Biochemist: The site on the bacterial ribosomal silencing factor RsfS sets a charged, largely acidic loop region beside hydrophobic side chains, so an antibody Fv has to satisfy both kinds of surface.

The target is: MTNLATKNSDNLREIILEGLSDGKASDLKVFEVRDLTTIADYMVIATGTSTRQVKALSQRVSTLVKDAGYLVHGIEGEIGYEWVLVDVGDVLVHIMHPDTRAFYQLERLWESHVGT

The starting Fv is: VH: DVQLQESGPSLVKPSQTLSLTCSVTGDPDGVQLISWIRKFPGNRLEYMGYVFVYGAPYYNPSLKSRISITRDTSKNQYYLDLNSVTTEDTATYYCANNSPPYWGQGTLVTVSA VL: DIVLTQSPATLSVTPGNSVSLSCRASQSIGDKLHWYQQKSHESPRLLIKYASELESGIPSRFRGRGRGTRFRLSINSVETEDFGMYFCQQGLNRSFTFGGGTKLEIK

Co-folded model of the target and the binder:
């Protein structure tokens, strides 16, 4: 098997969760979404308490994922840092300011699949 | 439930810009991202790109110089612009929600002089 | 560039018989292969996700299998409503490339 064929999205998820935790993200939520969509295996939603922390968390996740040998397909929201999406393929990482997270309530899309 | 409907011109002249609208009704807050896909005569499908509800779009590299996908969240509308069209852009154009995976009915666009 | 090659291009079958459609990827895509059906005058619909996971509401006569570069869609006891186009799509990278399709038609 090639490295692409054997990449474990669970391992990628854990790298991302550990990085967000080390960066002091709050209200970390993980949704298993393979049953609902084909765009990713996991959605991770985290809160940064300021736009500065949102920026720092997004940079931390991007660096850790790249250093672990995974491709970052894109990063969106880098102008205002109220909502940053880090697209790592199998895992989509939403890092949001508290007000923005409360307003959009992205978890609603995935509530039936809230993990453990 | 989410409903998607494509609208726009059915005939566009070569070198013009093809502009389409995807209107989201039913449960527009249930949309995470909107994709555009086209089906050519002869049944070949091409994924054109997507736009996330709150984010920048992604474009298929083969179209990147000509394509723009945008949105107006206040109207629950998503837009496709394809510049400098040729007869090879004749296709049925679909918008689709990827979660859950619903497709619009599609709209045929003919590019003809 | 991930290329998906579907075969055969056309498959003729008598209702009640079983068929198998092939999709081959130019590189390993793990289980990131999805199957769509498009009947005449309808939009595509998702049948199988992640190579083998049946989408909600799809009849159990549809089955997917495969991993890596070789994938198959099987239809056990084809019904008249099953005729149409079948497409595979890779979900490994963001180009989301489709195969060229297999037309399933009545014999």
């Amino acid at each position: 098997m090639t490295n692409l064929a054997t990449k474990n999205s669970d391992n990628l998820r854990e790298i991302i969760l550990e990085g967000l935790s080390d960066g002091k993200a709050s209200d970390l939520k993980v949704f298993e979404v393979r049953d609902l969509t084909t765009i990713a295996d996991y959605m991770v939603i985290a809160t940064g308490t300021s736009t500065r922390q949102v920026k720092a968390l997004s940079q931390r996740v991007s660096t850790l994922v790249k250093d672990a040998g995974y491709l970052v397909h894109g990063i969106e929201g880098e102008i205002g840092y109220e909502w940053v999406l880090v697209d790592v393929g199998d895992v989509l990482v939403h890092i949001m300011h508290p007000d923005t997270r409360a307003f959009y309530q992205l978890e609603r899309l995935w509530e039936s699949h809230v993990g453990t | 439930d989410v409903q998607l409907q494509e609208s726009g011109p059915s005939l566009v002249k070569p070198s013009q810009t093809l502009s389409l609208t995807c209107s989201v009704t039913g449960d527009p807050d249930g949309v995470q991202l909107i994709s555009w896909i086209r089906k050519f005569p002869g049944n070949r499908l091409e994924y054109m790109g997507y736009v996330f509800v709150y984010g920048a779009p992604y474009y298929n590299p083969s179209l990147k110089s000509r394509i723009s996908i945008t949105r107006d969240t206040s109207k629950n509308q998503y837009y496709l612009d394809l510049n400098s069209v040729t007869t090879e852009d004749t296709a049925t154009y679909y918008c689709a929600n990827n979660s859950p995976p619903y497709w619009g009915q599609g709209t045929l666009v003919t590019v003809s002089a | 560039d991930i290329v998906l090659t579907q075969s055969p291009a056309t498959l003729s079958v008598t209702p009640g018989n079983s068929v198998s459609l092939s999709c081959r990827a130019s590189q390993s895509i793990g289980d990131k292969l999805h199957w769509y059906q498009q009947k005449s005058h309808e939009s595509p619909r998702l049948l199988i996700k992640y190579a083998s996971e049946l989408e909600s509401g799809i009849p159990s006569r549809f089955r997917g299998r495969g991993r890596g570069t070789r994938f198959r869609l099987s239809i056990n006891s084809v019904e008249t409503e099953d005729f149409g186009m079948y497409f595979c799509q890779q979900g490994l990278n963001r180009s989301f490339t489709f195969g060229g399709g297999t037309k399933l038609e009545i014999k």

Structural biologist: Every structure and effect on binding here comes from calculation, not measurement. H: and L: mark the heavy and light chains, each numbered sequentially, and unprefixed residues belong to the target.

Biochemist: H:Tyr54, in CDR-H2, rests against Trp83 and Tyr104. Tell me if H:Y54A compromises predicted binding.

Structural biologist: No, predicted binding is intact. Alanine still touches both residues, so the ring seems dispensable in this sequence.

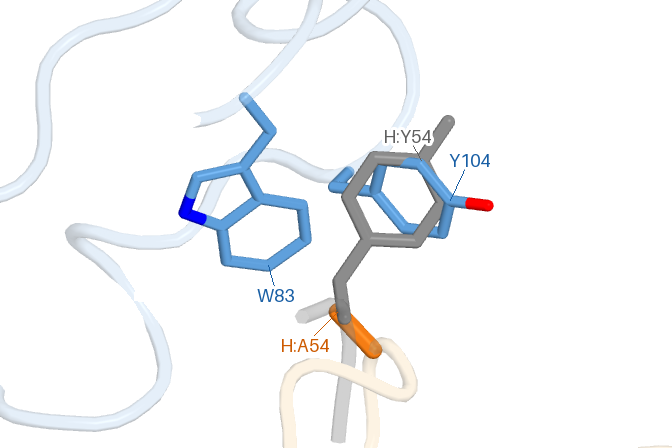
H:Y54A near Trp83 and Tyr104, with the old binder overlaid on the new pose, the old side chain gray, the new one orange and target residues blue. These views use one predicted model apiece and draw its polar contacts as dashes; the text follows the consensus of the predictions, so the two can differ.

Biochemist: H:Asn98, in CDR-H3, contacts Ile39 and hydrogen-bonds through its backbone to Thr37. Does H:N98M leave affinity intact?

Structural biologist: Yes, computed affinity is about the same. Methionine keeps both contacts, probably because a backbone bond asks little of the side chain.

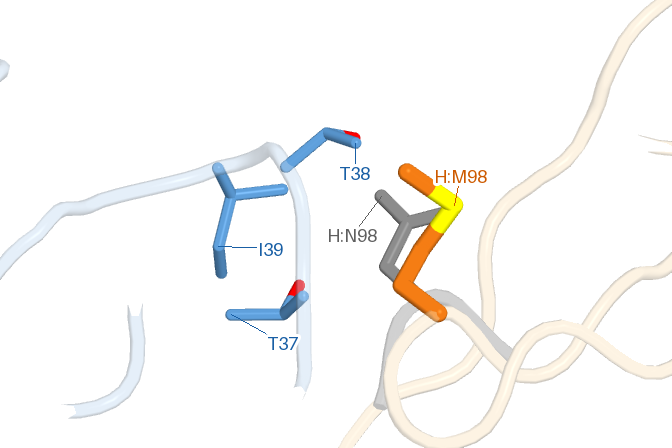
H:N98M beside Thr37, Thr38 and Ile39.

Biochemist: L:Glu53, in CDR-L2, forms a salt bridge with Arg34 but lies near the like-charged Asp35. Rate L:E53R: helps, hurts, or neutral?

Structural biologist: It helps in the prediction and enters the parent sequence. Arginine reverses the arrangement, pairing with Asp35 while lying near Arg34, and H:Phe52 gains contact with Ile39. Positive charge may suit this acidic region better overall, especially as Arg34 already has a partner in L:Asp31.

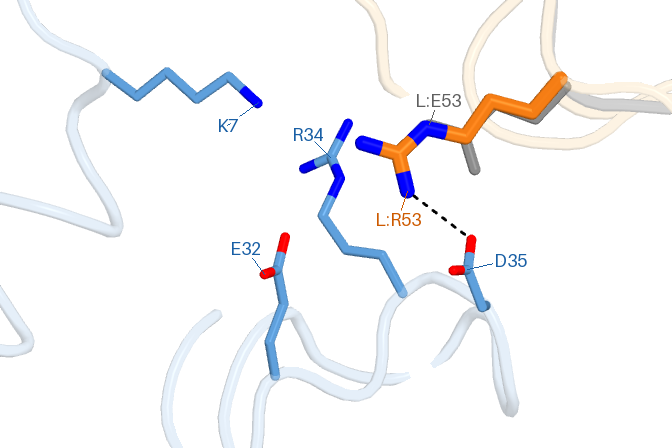
L:E53R with Lys7, Glu32, Arg34 and Asp35.

Biochemist: H:Gly30, in CDR-H1, has no stable contact with the target. Does H:G30S compromise binding?

Structural biologist: No, modelled binding holds about level. Serine finds no steady partner either, so its hydroxyl apparently adds nothing.

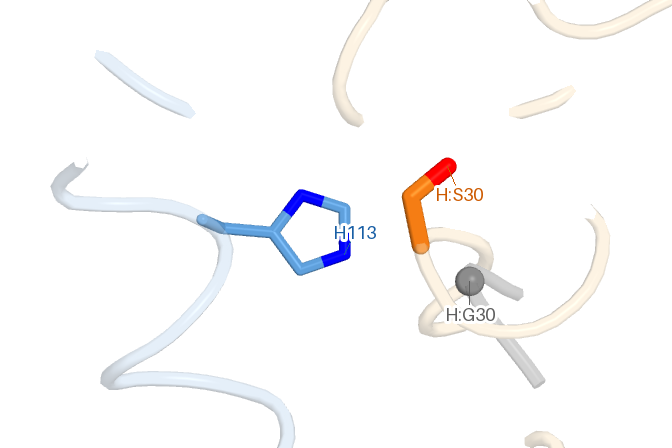
H:G30S and the target's His113.

Biochemist: L:Tyr50, in CDR-L2, lies against Arg34. Is affinity preserved with L:Y50K?

Structural biologist: No, predicted affinity drops. Lysine bridges to Asp41, touches Arg34 and Thr38, and hydrogen-bonds to the backbone of Arg34, Thr37 and Ala40, but L:Asp31 loses its salt bridge with Arg34. The new polar contacts may not make up for that loss and the missing ring, whose flat face suits an arginine.

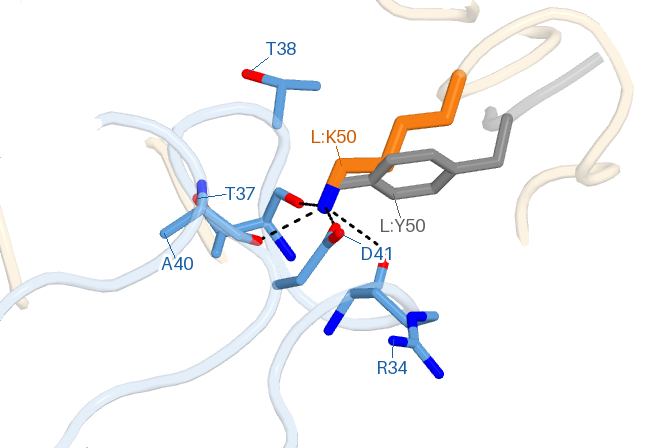
L:Y50K among Arg34, Thr37, Thr38, Ala40 and Asp41.

Biochemist: Take the opposite charge for the same tyrosine on Arg34. Does L:Y50E help, hurt, or do neither?

Structural biologist: It is predicted to hurt. The complex has no reliable pose, so I can't describe new contacts. With both charges unfavorable, losing the ring is a plausible common cause.

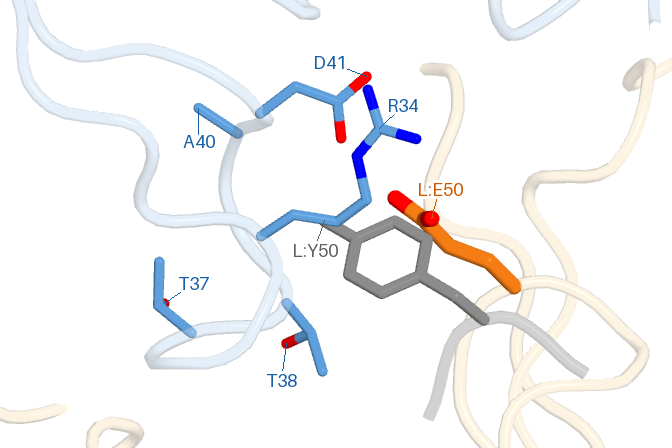
L:Y50E with Arg34, Thr37, Thr38, Ala40 and Asp41.

Biochemist: H:Pro57, in CDR-H2, only grazes Glu76. Tell me if H:P57A weakens binding.

Structural biologist: No, computed binding is essentially unchanged, and the parent sequence keeps proline. Alanine makes no lasting contact, and there was apparently little to lose.

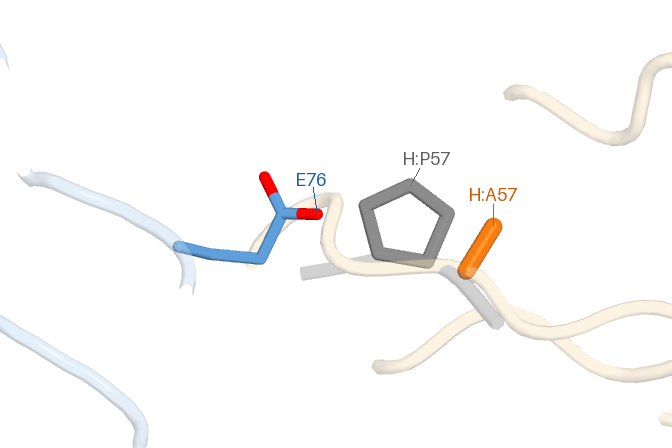
H:P57A and the target's Glu76.

Biochemist: L:Lys32, in CDR-L1, sits near Arg34 and forms salt bridges with Asp41 and Asp90. Does L:K32N leave affinity intact?

Structural biologist: No, expected affinity falls, and the pose becomes uncertain. A short, neutral amide cannot replace two salt bridges, which probably outweigh any repulsion from Arg34.

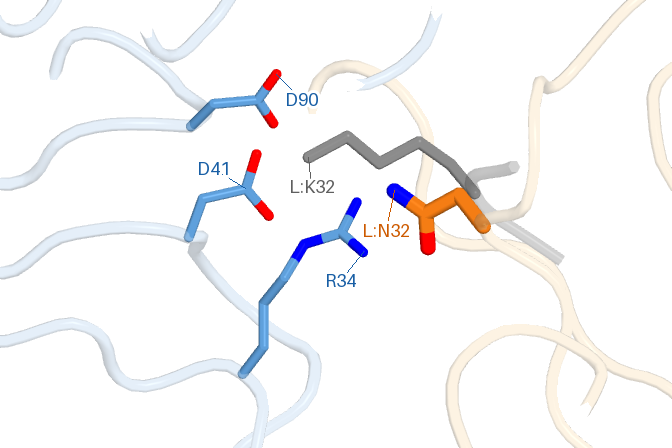
L:K32N with Arg34, Asp41 and Asp90.

Biochemist: L:Arg94, in CDR-L3, pairs with Asp87, lies against His73 and Gly89, and hydrogen-bonds to the backbone of Ile39 and Gly89. How do you rate L:R94P?

Structural biologist: It hurts predicted binding and leaves no dependable pose. Proline lacks arginine's reach, charge and hydrogen-bond donors, and it may also distort the loop.

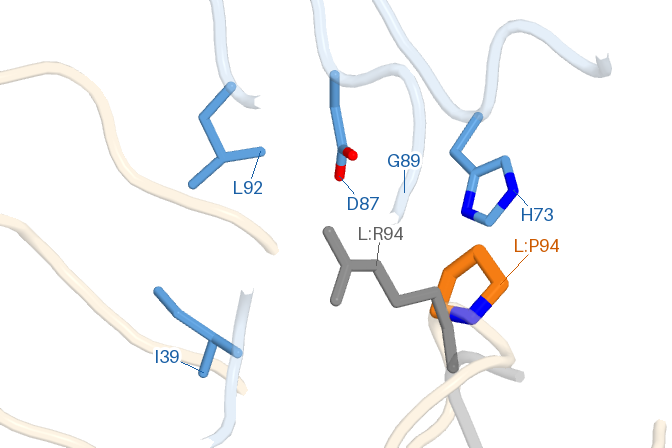
L:R94P with Ile39, His73, Asp87, Gly89 and Leu92.

Biochemist: The framework residue L:Lys49 touches Asp35 and Thr38 and hydrogen-bonds to the Asp35 backbone. Tell me if L:K49H compromises binding.

Structural biologist: Yes, modelled binding is compromised. Histidine still touches Asp35 and hydrogen-bonds to it and to the Arg34 backbone, but no longer reaches Thr38. A long, positive side chain likely suits this acidic loop better than a mostly neutral ring.

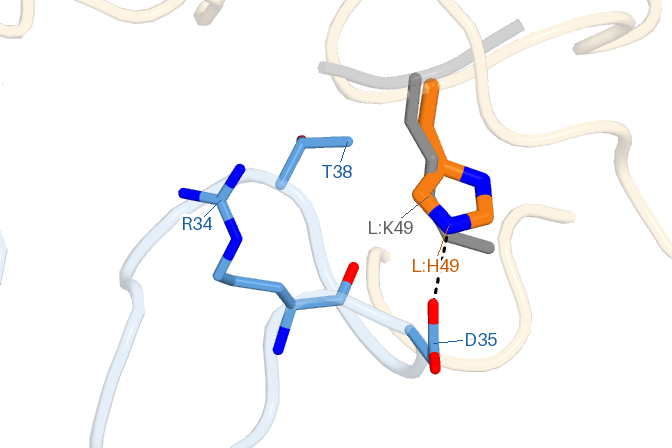
L:K49H beside Arg34, Asp35 and Thr38.

Biochemist: H:Gln32, in CDR-H1, leans on Leu109 and Trp110. Does affinity survive H:Q32I?

Structural biologist: Yes, predicted affinity stays about the same. Isoleucine meets the same two residues, which suggests that greater hydrophobicity alone gains little.

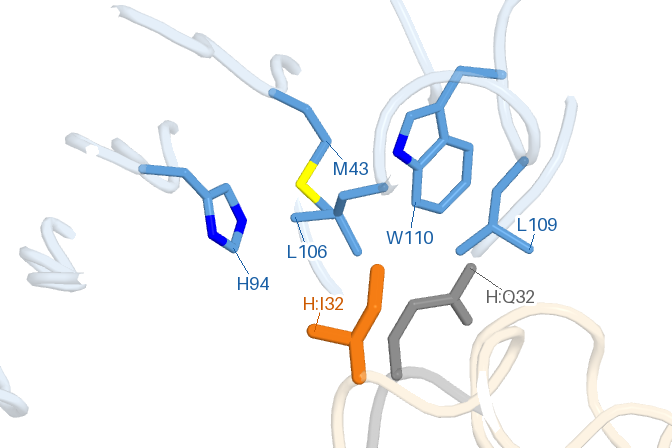
H:Q32I with Met43, His94, Leu106, Leu109 and Trp110, the old binder overlaid on the new pose.

Biochemist: Back to L:Tyr50 and its contact with Arg34. Rate L:Y50T: helps, hurts, or neutral?

Structural biologist: It hurts, by the calculation, and the variant has no trustworthy pose. Threonine retains a hydroxyl, but presumably cannot stand in for the ring's length and surface.

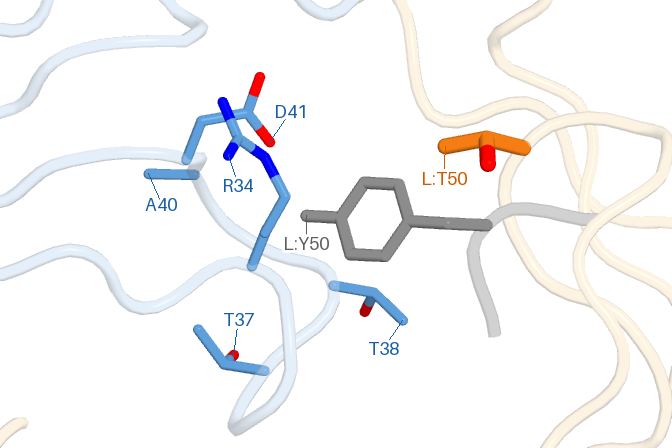
L:Y50T with Arg34, Thr37, Thr38, Ala40 and Asp41.

Biochemist: H:Gln32 is still against Leu109 and Trp110. Does H:Q32W compromise binding?

Structural biologist: It doesn't; it strengthens predicted binding and joins L:E53R in the parent sequence. Tryptophan keeps both contacts and also reaches Met43. The broad indole probably fills this hydrophobic patch more fully than glutamine or isoleucine.

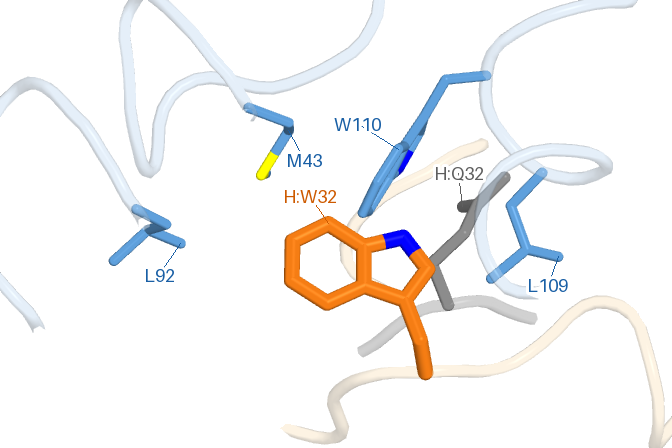
H:Q32W with Met43, Leu92, Leu109 and Trp110.

Biochemist: In this parent sequence, H:Pro57 has no steady target contact. Does H:P57A leave affinity intact here?

Structural biologist: Computed affinity actually increases, by a large margin, so the mutation is carried forward. Alanine only brushes Glu76, which can't explain the gain. Nearby, H:Tyr50 picks up Ile39 and H:Phe52 picks up Met43 and His94, while H:Ala56 loses Glu76. Removing proline may let CDR-H2 settle differently. The same mutation was neutral before H:Q32W, so the benefit appears to depend on that tryptophan.

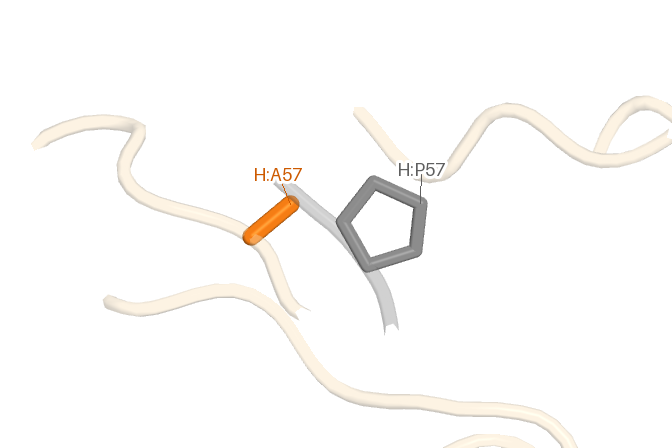
H:P57A, with no target residue close enough to be drawn.

Biochemist: L:Tyr50 now lies against Arg34 and Thr38 and hydrogen-bonds to the backbone of Thr37 and Ala40. What is your rating for L:Y50P?

Structural biologist: It hurts predicted binding severely. Proline makes no stable target contact, and the heavy chain is affected too. H:Leu33 gains Ile39, but H:Phe52 loses Met43, H:Val53 loses Tyr104, and H:Tyr54 loses its backbone hydrogen bond to Trp83. The tyrosine ring may help position the whole Fv.

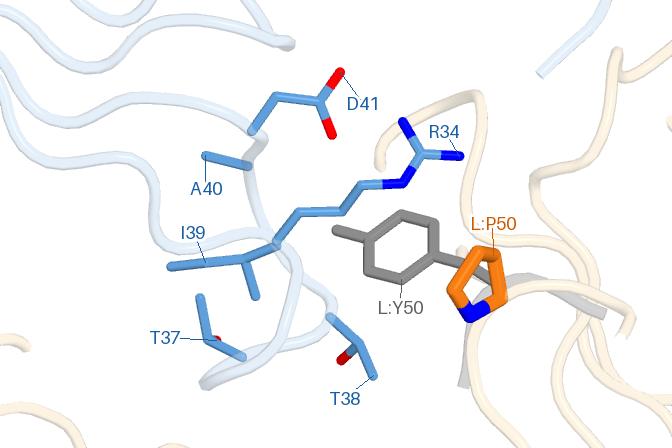
L:Y50P with Arg34, Thr37, Thr38, Ile39, Ala40 and Asp41.

Biochemist: Which design comes out best overall?

Structural biologist: The one carrying L:E53R, H:Q32W and H:P57A. Its predicted binding is far better than the starting Fv's, and its interface is modelled with confidence.

Its sequence is: VH: DVQLQESGPSLVKPSQTLSLTCSVTGDPDGVWLISWIRKFPGNRLEYMGYVFVYGAAYYNPSLKSRISITRDTSKNQYYLDLNSVTTEDTATYYCANNSPPYWGQGTLVTVSA VL: DIVLTQSPATLSVTPGNSVSLSCRASQSIGDKLHWYQQKSHESPRLLIKYASRLESGIPSRFRGRGRGTRFRLSINSVETEDFGMYFCQQGLNRSFTFGGGTKLEIK

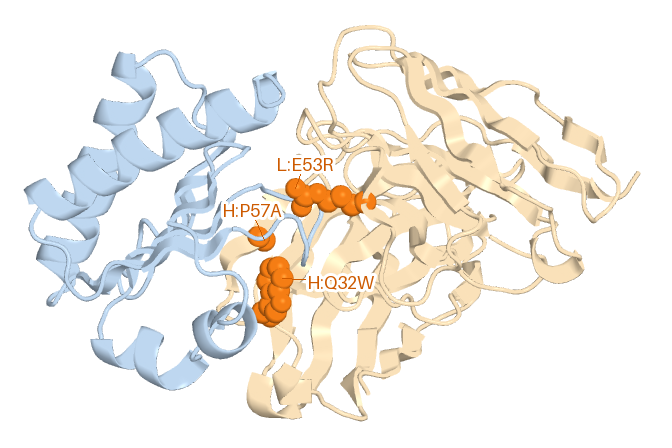
The final complex, with the target pale blue, the binder pale orange and the side chains that differ from the start as orange spheres.

Biochemist: So what does this target want from a binder?

Structural biologist: On the light chain, the predictions favor long, positive side chains facing the aspartates: L:Lys32 for Asp41 and Asp90, L:Lys49 and L:Arg53 for Asp35, and L:Arg94 for Asp87. They also favor the ring of L:Tyr50 against the loop from Arg34 to Ala40.

On the heavy chain, they favor a large aromatic, H:Trp32, against Met43, Leu109 and Trp110, combined with H:Ala57 in place of proline. H:Phe52 and H:Tyr54 cover much of the neighboring surface in the final model. H:Gly30, H:Tyr54 and H:Asn98 each tolerate one substitution, though only in earlier parent sequences.

The predictions argue against replacing L:Tyr50 with a charged or small residue, or proline above all, and against trading those positive side chains for shorter, neutral ones, even when the replacement offers new hydrogen bonds.